The target was a TfoX N-terminal domain-containing protein from the Terrabacteria group, and the sequence used may be a single domain of it. The site lay across several strands and their neighboring loops, mixing aromatic and aliphatic side chains with charged ones, and extended to the basic C-terminal tail.

Target sequence: MELQALRQHLEEAAEQAAPGVPLSFRAMFGGLAAYAYGQVFASLSDVGLALKLPAQAQAALLEEAGAKRLQYDPGSPPSKQYVVVPEGFLARPEALAPWVKASLEHVAGLPPKARRR

The binder was an antibody Fv, numbered sequentially along each chain rather than by an antibody convention.

Starting design: VH: QVQLVQSGAEVKKPGSSVKVSCKASGGTLRRNGISWVRQAPGQGLEWMGWILPFKGTTNYAQKFQGRVIITADESSNTAYMELNSLKSEDTAVYYCAKNRESDDDDGLLPEPEYFDIWGQGTMVTVSS VL: DIVLTQTPLSLPVSLGDQASISCRSSQSFQDPVGDDLLHWYLQKPGQSPKLLIYKASDRASGVPDRFSGSGSGTDFTLKISRVEAEDLGVYFCSQEDDEERTTFGAGTKLELK

The two are predicted to dock like this:
Amino acid sequence: MELQALRQHLEEAAEQAAPGVPLSFRAMFGGLAAYAYGQVFASLSDVGLALKLPAQAQAALLEEAGAKRLQYDPGSPPSKQYVVVPEGFLARPEALAPWVKASLEHVAGLPPKARRR
Amino acid sequence: QVQLVQSGAEVKKPGSSVKVSCKASGGTLRRNGISWVRQAPGQGLEWMGWILPFKGTTNYAQKFQGRVIITADESSNTAYMELNSLKSEDTAVYYCAKNRESDDDDGLLPEPEYFDIWGQGTMVTVSS
Amino acid sequence: DIVLTQTPLSLPVSLGDQASISCRSSQSFQDPVGDDLLHWYLQKPGQSPKLLIYKASDRASGVPDRFSGSGSGTDFTLKISRVEAEDLGVYFCSQEDDEERTTFGAGTKLELK
Repeated sequence: MELQALRQHLEEAAEQAAPGVPLSFRAMFGGLAAYAYGQVFASLSDVGLALKLPAQAQAALLEEAGAKRLQYDPGSPPSKQYVVVPEGFLARPEALAPWVKASLEHVAGLPPKARRR
Repeated sequence: QVQLVQSGAEVKKPGSSVKVSCKASGGTLRRNGISWVRQAPGQGLEWMGWILPFKGTTNYAQKFQGRVIITADESSNTAYMELNSLKSEDTAVYYCAKNRESDDDDGLLPEPEYFDIWGQGTMVTVSS
Repeated sequence: DIVLTQTPLSLPVSLGDQASISCRSSQSFQDPVGDDLLHWYLQKPGQSPKLLIYKASDRASGVPDRFSGSGSGTDFTLKISRVEAEDLGVYFCSQEDDEERTTFGAGTKLELK
């Protein structure tokens, strides 16, 4: 999946889920990190679209066929916070938007991060 | 602390290729962005491209697209830069440089930032 | 593409002088948390570049406090309050863009009068 297509699907779902919330993006080596409220809430790459979610939403999304914990490096533990959405959700805003909403609400409640050094 | 040690100086003829190595010790390159930067004599620094070793993903500066190949060999903890179709204007010191370590432990890919560790440089001279 | 313009290109000084080096970016680029991705390196004669200041104003580990960085948006300044002999060399600013690329300024040579 091209990064621009993933970004477009995320932006469409986010506009449905939280109209008017500004999103911004930061390049990663081979991907994009998506930000809202000064927080990373999504990761876009060749692995797909992963959302930062609270524990209960992680568990719920992981019950969907094709969902998995984010893992870029097979030699490292899977992410404890990020879940890759099923590929079939990406072009269906009604399927994707509830999870994007849960992610945005989650990160909106997080304390401000210390500056990265 | 990671240290980057590069291969020795080379003298090349126009039209040939060079492959410079950059070996890490004191840590792994696996999850770090590794860039190549060159400096012609008396000139400034010019970024050539980067690799993320565990994925093999690369990004090249437009000027070098089609002439540069950056690779990594995880088993030897070494990155490589190959520059093809050499010209006299390619005479320069070639540096490898490591991007800062990501401190995001959620399993995200590292973000490009400043270079915290540099190799010692490799002089490549292209002369007829 | 981002262009970084450094001034002056050559800065003759006496030891103990204050020195000031400018870096102007053709466009502002901040990460989403508001940090300017503008960094300073010092290359001493015969050596590799070494990180001096990152994110406009933060000193790298081991860098003396006579070095300070300031600025935001498109205009950035590196100051040395009292130049010492080990400060001589070429100073480069750099900036990361939103396409994972790095740009360097042309450099400012700090040298003895």

None of these binders was made or assayed; all structures and binding effects are predictions. Each variant was compared with the template, the best design up to that point.

The first replacement was heavy-chain Asn99 to Asp, in CDR-H3, where the asparagine rested against target Phe29. It was predicted to be harmful. Asp99 kept that contact, and light-chain Glu96 gained a salt bridge to target Arg26, but heavy-chain Arg100 and Asp106 lost hydrogen bonds to target Arg117, Ser79 and Gln81. The added charge may have unsettled the long loop.

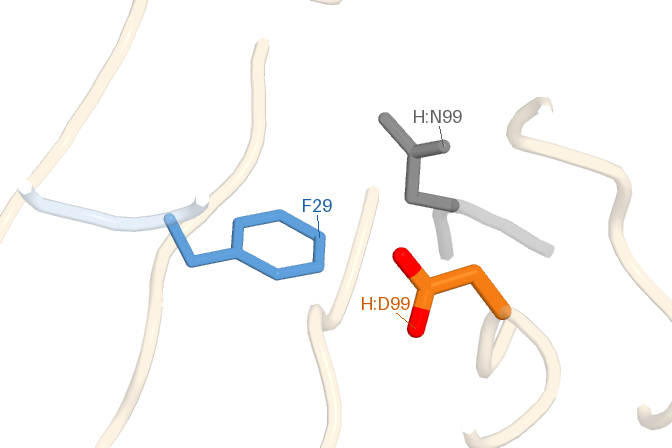
Heavy-chain Asn99 to Asp beside target Phe29, with the old side chain in gray, the new one in orange and the target in blue. Only one of the repeated predictions is pictured each time, with dashes for its possible hydrogen bonds; the text follows the consensus of the predictions, so the two can differ.

Heavy-chain Leu52 to Tyr altered a CDR-H2 residue that also lay against target Phe29. This variant was expected to be a much weaker binder. It could not be placed on the target with confidence, so its contacts are unknown. The space beside Phe29 may suit leucine's shape and leave little room for a ring.

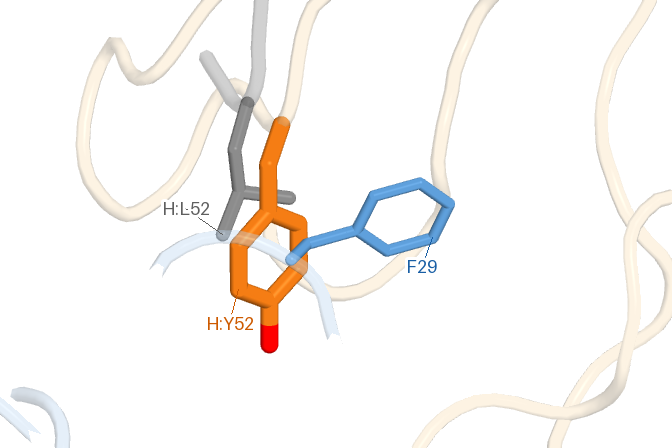
Heavy-chain Leu52 to Tyr, with target Phe29.

Heavy-chain Asn99 to Asp was then paired with heavy-chain Asp104 to Tyr. Asn99 had touched target Phe29, while Asp104 had only grazed target Arg116. The pair was predicted to be helpful and became the template. Asp99 stayed against Phe29, and Tyr104 found no lasting partner. Nearby, heavy-chain Asp103 met target Arg116, and heavy-chain Asp105 gained a salt bridge to target Lys52 and a hydrogen bond to Tyr82, while heavy-chain Asp106 let go of target Gln81 and Tyr82. Since Asp99 alone had been unfavorable, Tyr104 apparently made the difference, perhaps by rearranging the loop, although it was not tried without Asp99.

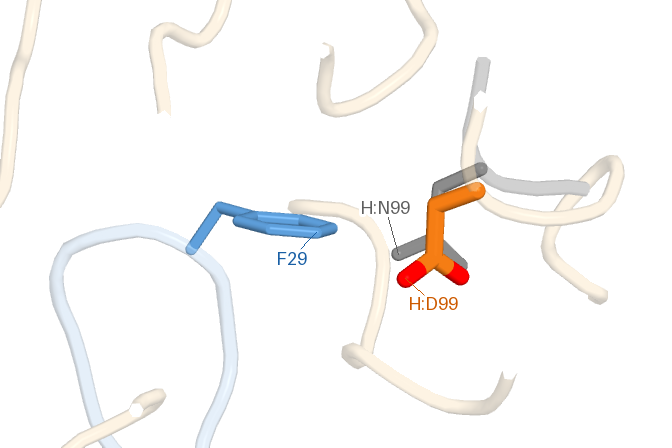
Heavy-chain Asn99 to Asp in the paired variant, with target Phe29.

Another variant combined heavy-chain Leu52 to Asn with heavy-chain Pro112 to Phe. Both original residues contacted target Phe29; the proline also touched Met28 and hydrogen-bonded through its backbone to Arg26. Together the replacements were predicted to be very harmful, and no reliable complex emerged. Asparagine may have removed nonpolar contact, and phenylalanine may have crowded the site or loosened the loop, but their effects could not be separated.

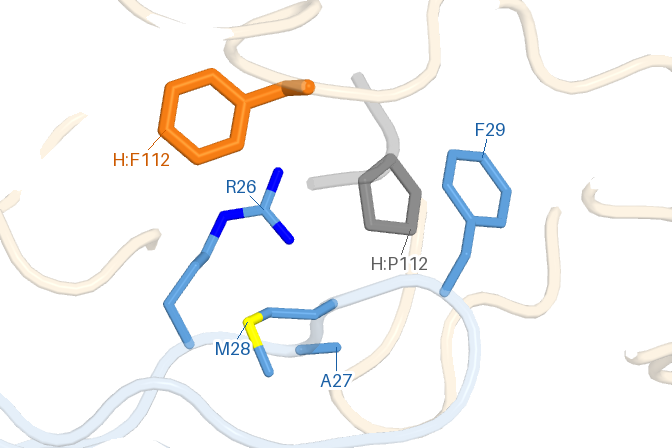
Heavy-chain Pro112 to Phe, overlaid on the template's pose, with target Arg26, Ala27, Met28 and Phe29.

Heavy-chain Asp103, which leaned on target Arg116, went to Tyr. The replacement was predicted to be harmless but no improvement, so the template stood. Tyr103 had no consistent contact, and the binder shifted. Heavy-chain Asp105 lost its bonds to target Lys52 and Tyr82, while heavy-chain Arg31 and Lys55 reached target Asp73 and Tyr72, respectively. These gains and losses may have roughly canceled.

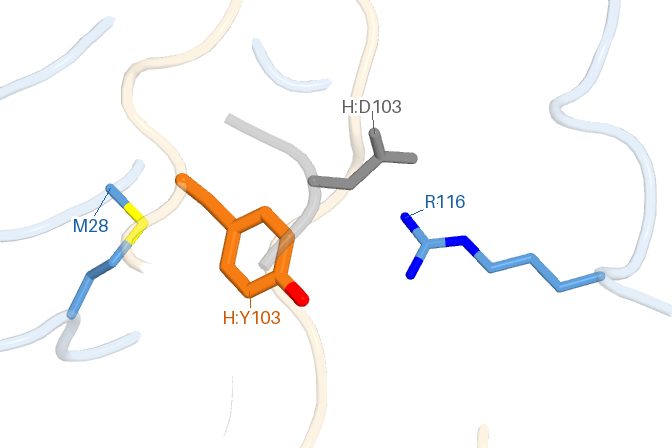
Heavy-chain Asp103 to Tyr, with the old binder overlaid on the new pose, and target Met28 and Arg116.

In CDR-H1, heavy-chain Leu29 to Ile changed a residue that made no regular contact with the target. The resulting design was expected to be a stronger binder and was adopted as the template. Ile29 did not engage the target either, so the contacts offered no explanation. An indirect effect on the shape of CDR-H1 was possible.

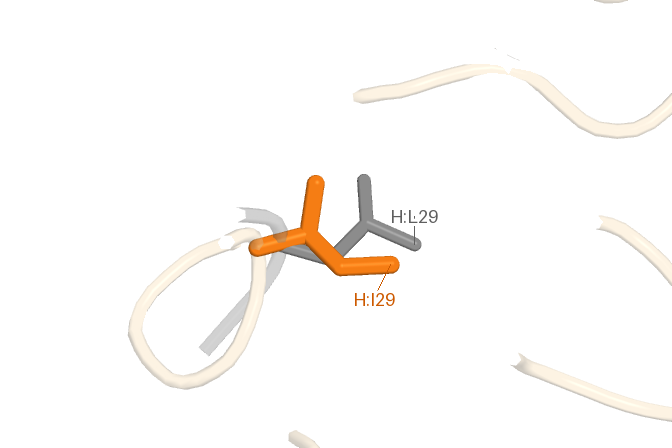
Heavy-chain Leu29 to Ile, with no target residue near enough to be drawn.

Light-chain Asp98 to Ser removed a charge from CDR-L3, at a position that just brushed target Ala27. A weaker binder was expected from this change. Serine brushed Ala27 in the same way. Elsewhere, the salt bridge to target Arg116 passed from heavy-chain Asp103 to Glu113, and light-chain Val33 met target Tyr35. These exchanges did not clearly account for the result.

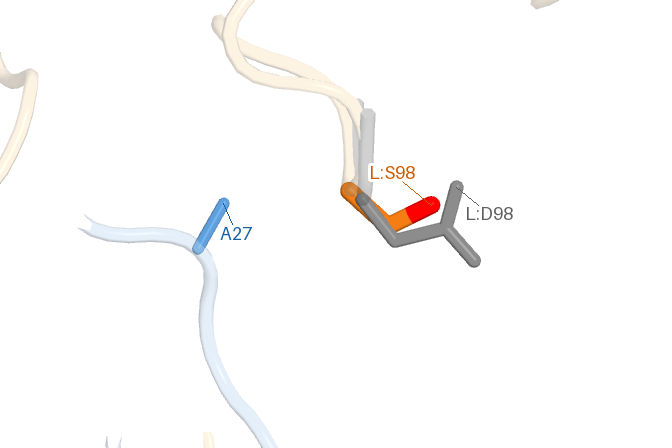
Light-chain Asp98 to Ser, with target Ala27.

Heavy-chain Glu111 to Phe replaced a CDR-H3 residue that lay along target Arg26, formed a salt bridge with it and hydrogen-bonded to Tyr35. This variant was expected to be a stronger binder, and it became the template. The ring settled against target Arg26, Met28 and Ala33. Covering that largely nonpolar patch, perhaps with a cation-pi contribution from the arginine, seemed to outweigh glutamate's polar bonds and the loss of the bridge from heavy-chain Asp103 to target Arg116.

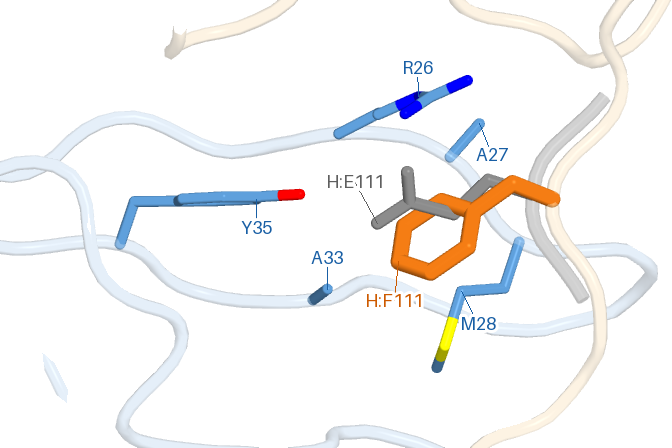
Heavy-chain Glu111 to Phe, with target Arg26, Ala27, Met28, Ala33 and Tyr35.

Heavy-chain Gly107 to His added a side chain where CDR-H3 skimmed target Leu70, Tyr72 and Ser79. The prediction was that this would be very harmful. Histidine pressed against Ser79, but the adjacent heavy-chain Asp106 lost its hydrogen bonds to target Ser79 and Gln81, and heavy-chain Asp99 left target Phe29. Glycine's small size or backbone freedom probably let the loop fit here.

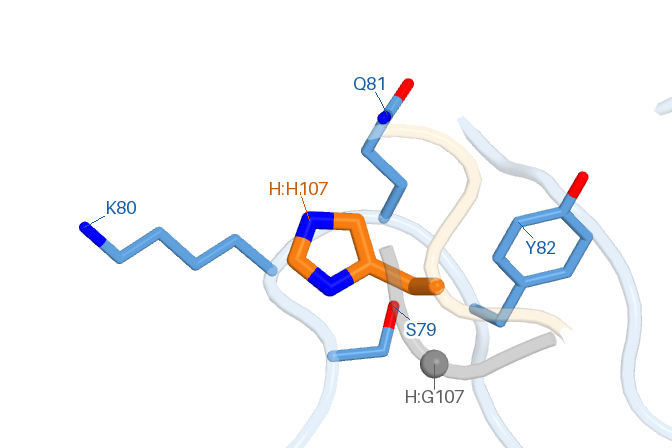
Heavy-chain Gly107 to His, with target Ser79, Lys80, Gln81 and Tyr82.

Heavy-chain Tyr104, by then in faint contact with target Arg26, went to Gly. The variant was expected to be a weaker binder. Gly104 held no contact, and heavy-chain Pro112 lost its backbone hydrogen bond to target Arg26, although heavy-chain Glu113 moved against that arginine. As with the earlier pair, this suggested that tyrosine helped organize the loop, which glycine would make more flexible.

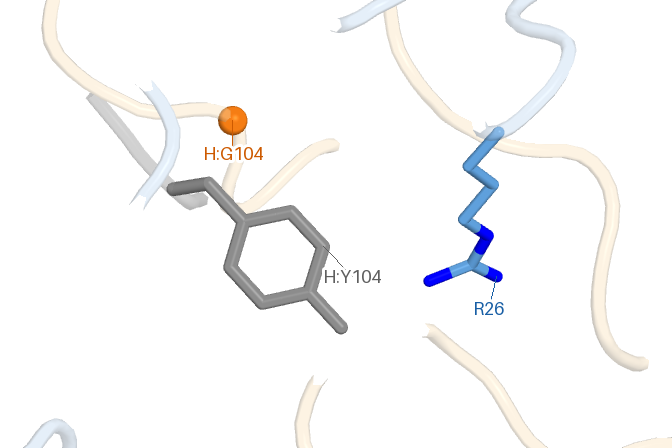
Heavy-chain Tyr104 to Gly, with target Arg26.

Heavy-chain Trp50 to Val shrank a CDR-H2 side chain that bordered target Phe29. Predicted binding was about unchanged, making the replacement harmless, and the template kept its tryptophan. Valine still reached Phe29. Heavy-chain Gly107, Leu108 and Leu109 picked up contacts with target Tyr72, Val40 and Gly30, respectively, while heavy-chain Asp105 lost a salt bridge to target Lys113. A smaller nonpolar group appeared sufficient on this side of Phe29.

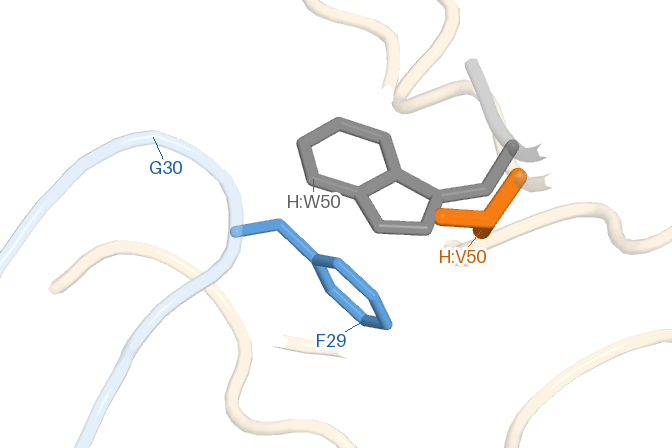
Heavy-chain Trp50 to Val, with target Phe29 and Gly30.

Light-chain Asp35 to Pro altered a CDR-L1 residue that, in this template, had only glancing contact with target Arg115 and Arg116. The replacement was predicted to be harmless, with no real gain, and was not kept. Proline made no sustained contact, while heavy-chain Tyr104 reached target Val40 and Lys113, and light-chain Val33 met target Gly38. The aspartate's loose association with the tail had probably contributed little.

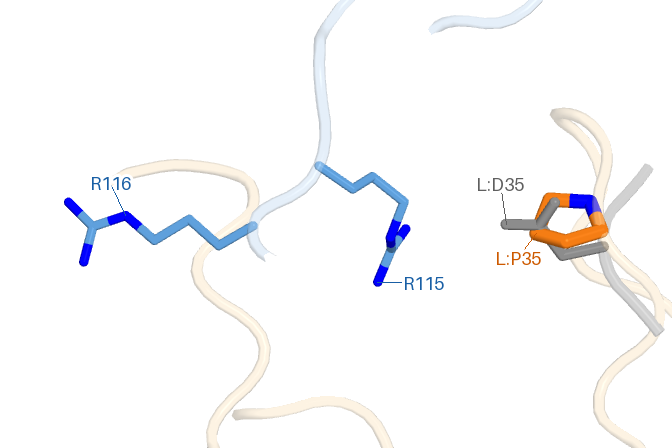
Light-chain Asp35 to Pro, with target Arg115 and Arg116.

Heavy-chain Phe111 to Asp put an acid in place of the ring lying against target Arg26, Met28 and Ala33. This design was expected to be a far weaker binder. Aspartate only grazed target Ala27, Met28 and Phe29 and formed no bridge to Arg26, and heavy-chain Glu113 lost its own bridge to that arginine. Aspartate seemed too short to bond as glutamate had and too polar to cover the patch as phenylalanine did.

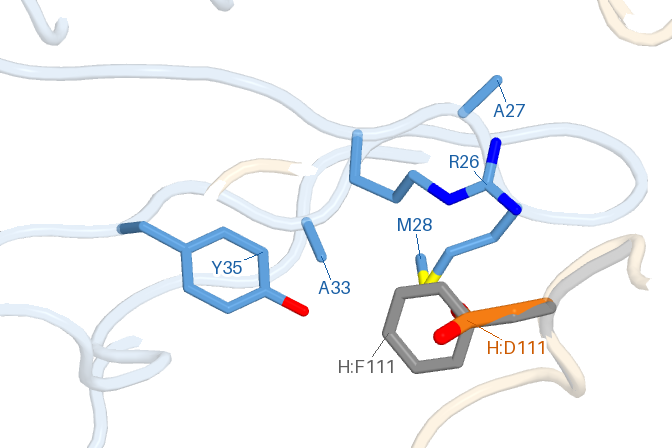
Heavy-chain Phe111 to Asp, with target Arg26, Ala27, Met28, Ala33 and Tyr35.

Heavy-chain Leu108 to Phe enlarged a CDR-H3 residue that sat against target Tyr82. It was predicted to be harmful, even though the ring kept Tyr82 and also reached target Met28, Val40, Ser43 and Leu70. The wider contact did not explain the outcome; the rigid ring may have fitted with some strain.

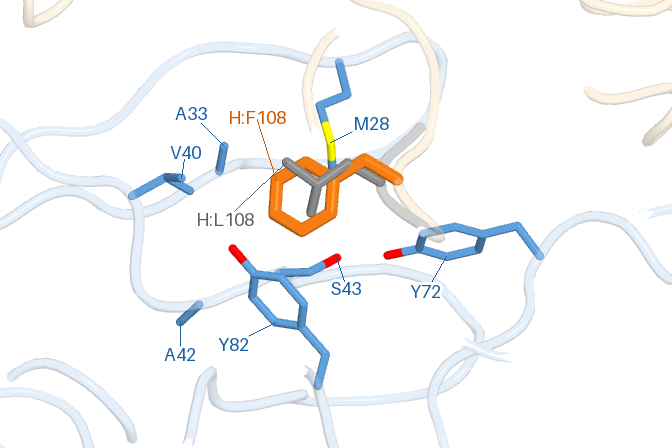
Heavy-chain Leu108 to Phe, with target Met28, Ala33, Val40, Ala42, Ser43, Tyr72 and Tyr82.

The best design overall carried four heavy-chain replacements: Leu29 to Ile, Asn99 to Asp, Asp104 to Tyr and Glu111 to Phe. It was expected to be a much stronger binder than the starting design, and its interface was modelled with confidence.

Final design: VH: QVQLVQSGAEVKKPGSSVKVSCKASGGTIRRNGISWVRQAPGQGLEWMGWILPFKGTTNYAQKFQGRVIITADESSNTAYMELNSLKSEDTAVYYCAKDRESDYDDGLLPFPEYFDIWGQGTMVTVSS VL: DIVLTQTPLSLPVSLGDQASISCRSSQSFQDPVGDDLLHWYLQKPGQSPKLLIYKASDRASGVPDRFSGSGSGTDFTLKISRVEAEDLGVYFCSQEDDEERTTFGAGTKLELK

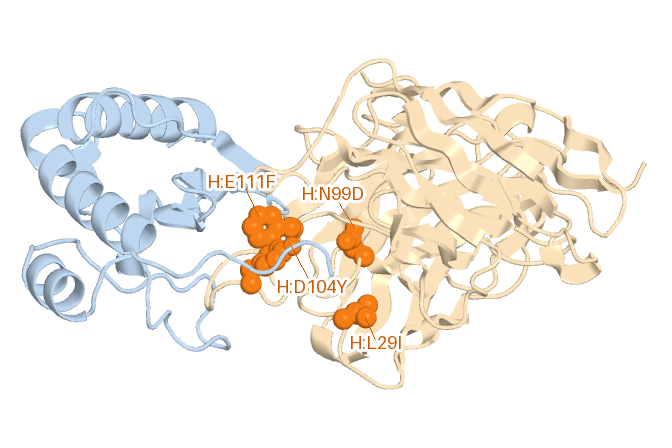
The final complex, with the target in pale blue, the binder in pale orange and the side chains that differ from the start as orange spheres.

For this target, the predictions favored a largely nonpolar grip on the stretch from Arg26 to Phe29. Heavy-chain Trp50, Leu52, Pro110 and Pro112 surrounded target Phe29, with the prolines adding backbone hydrogen bonds to that stretch. Leucine was preferred at heavy-chain 52, whereas valine could serve at 50. Heavy-chain 111 did best as an aromatic ring over target Arg26, Met28 and Ala33. Earlier in CDR-H3, the predictions favored tyrosine at 104, glycine at 107 and leucine at 108, against target Tyr82.

Charge pairs framed this core in the final model. Heavy-chain Asp105 met target Lys52 and Lys113, and heavy-chain Glu113 and light-chain Asp31 met target Arg26. Heavy-chain Arg30 and Lys55 paired with target Asp73 and Asp46, respectively, though none of these bridging residues was varied. Acids near the target's tail, at heavy-chain 103 and light-chain 35, appeared dispensable. The predictions argued against added bulk at heavy-chain 52, 107 or 108, a short acid at 111, glycine at 104, changing 52 and 112 together, and serine at light-chain 98.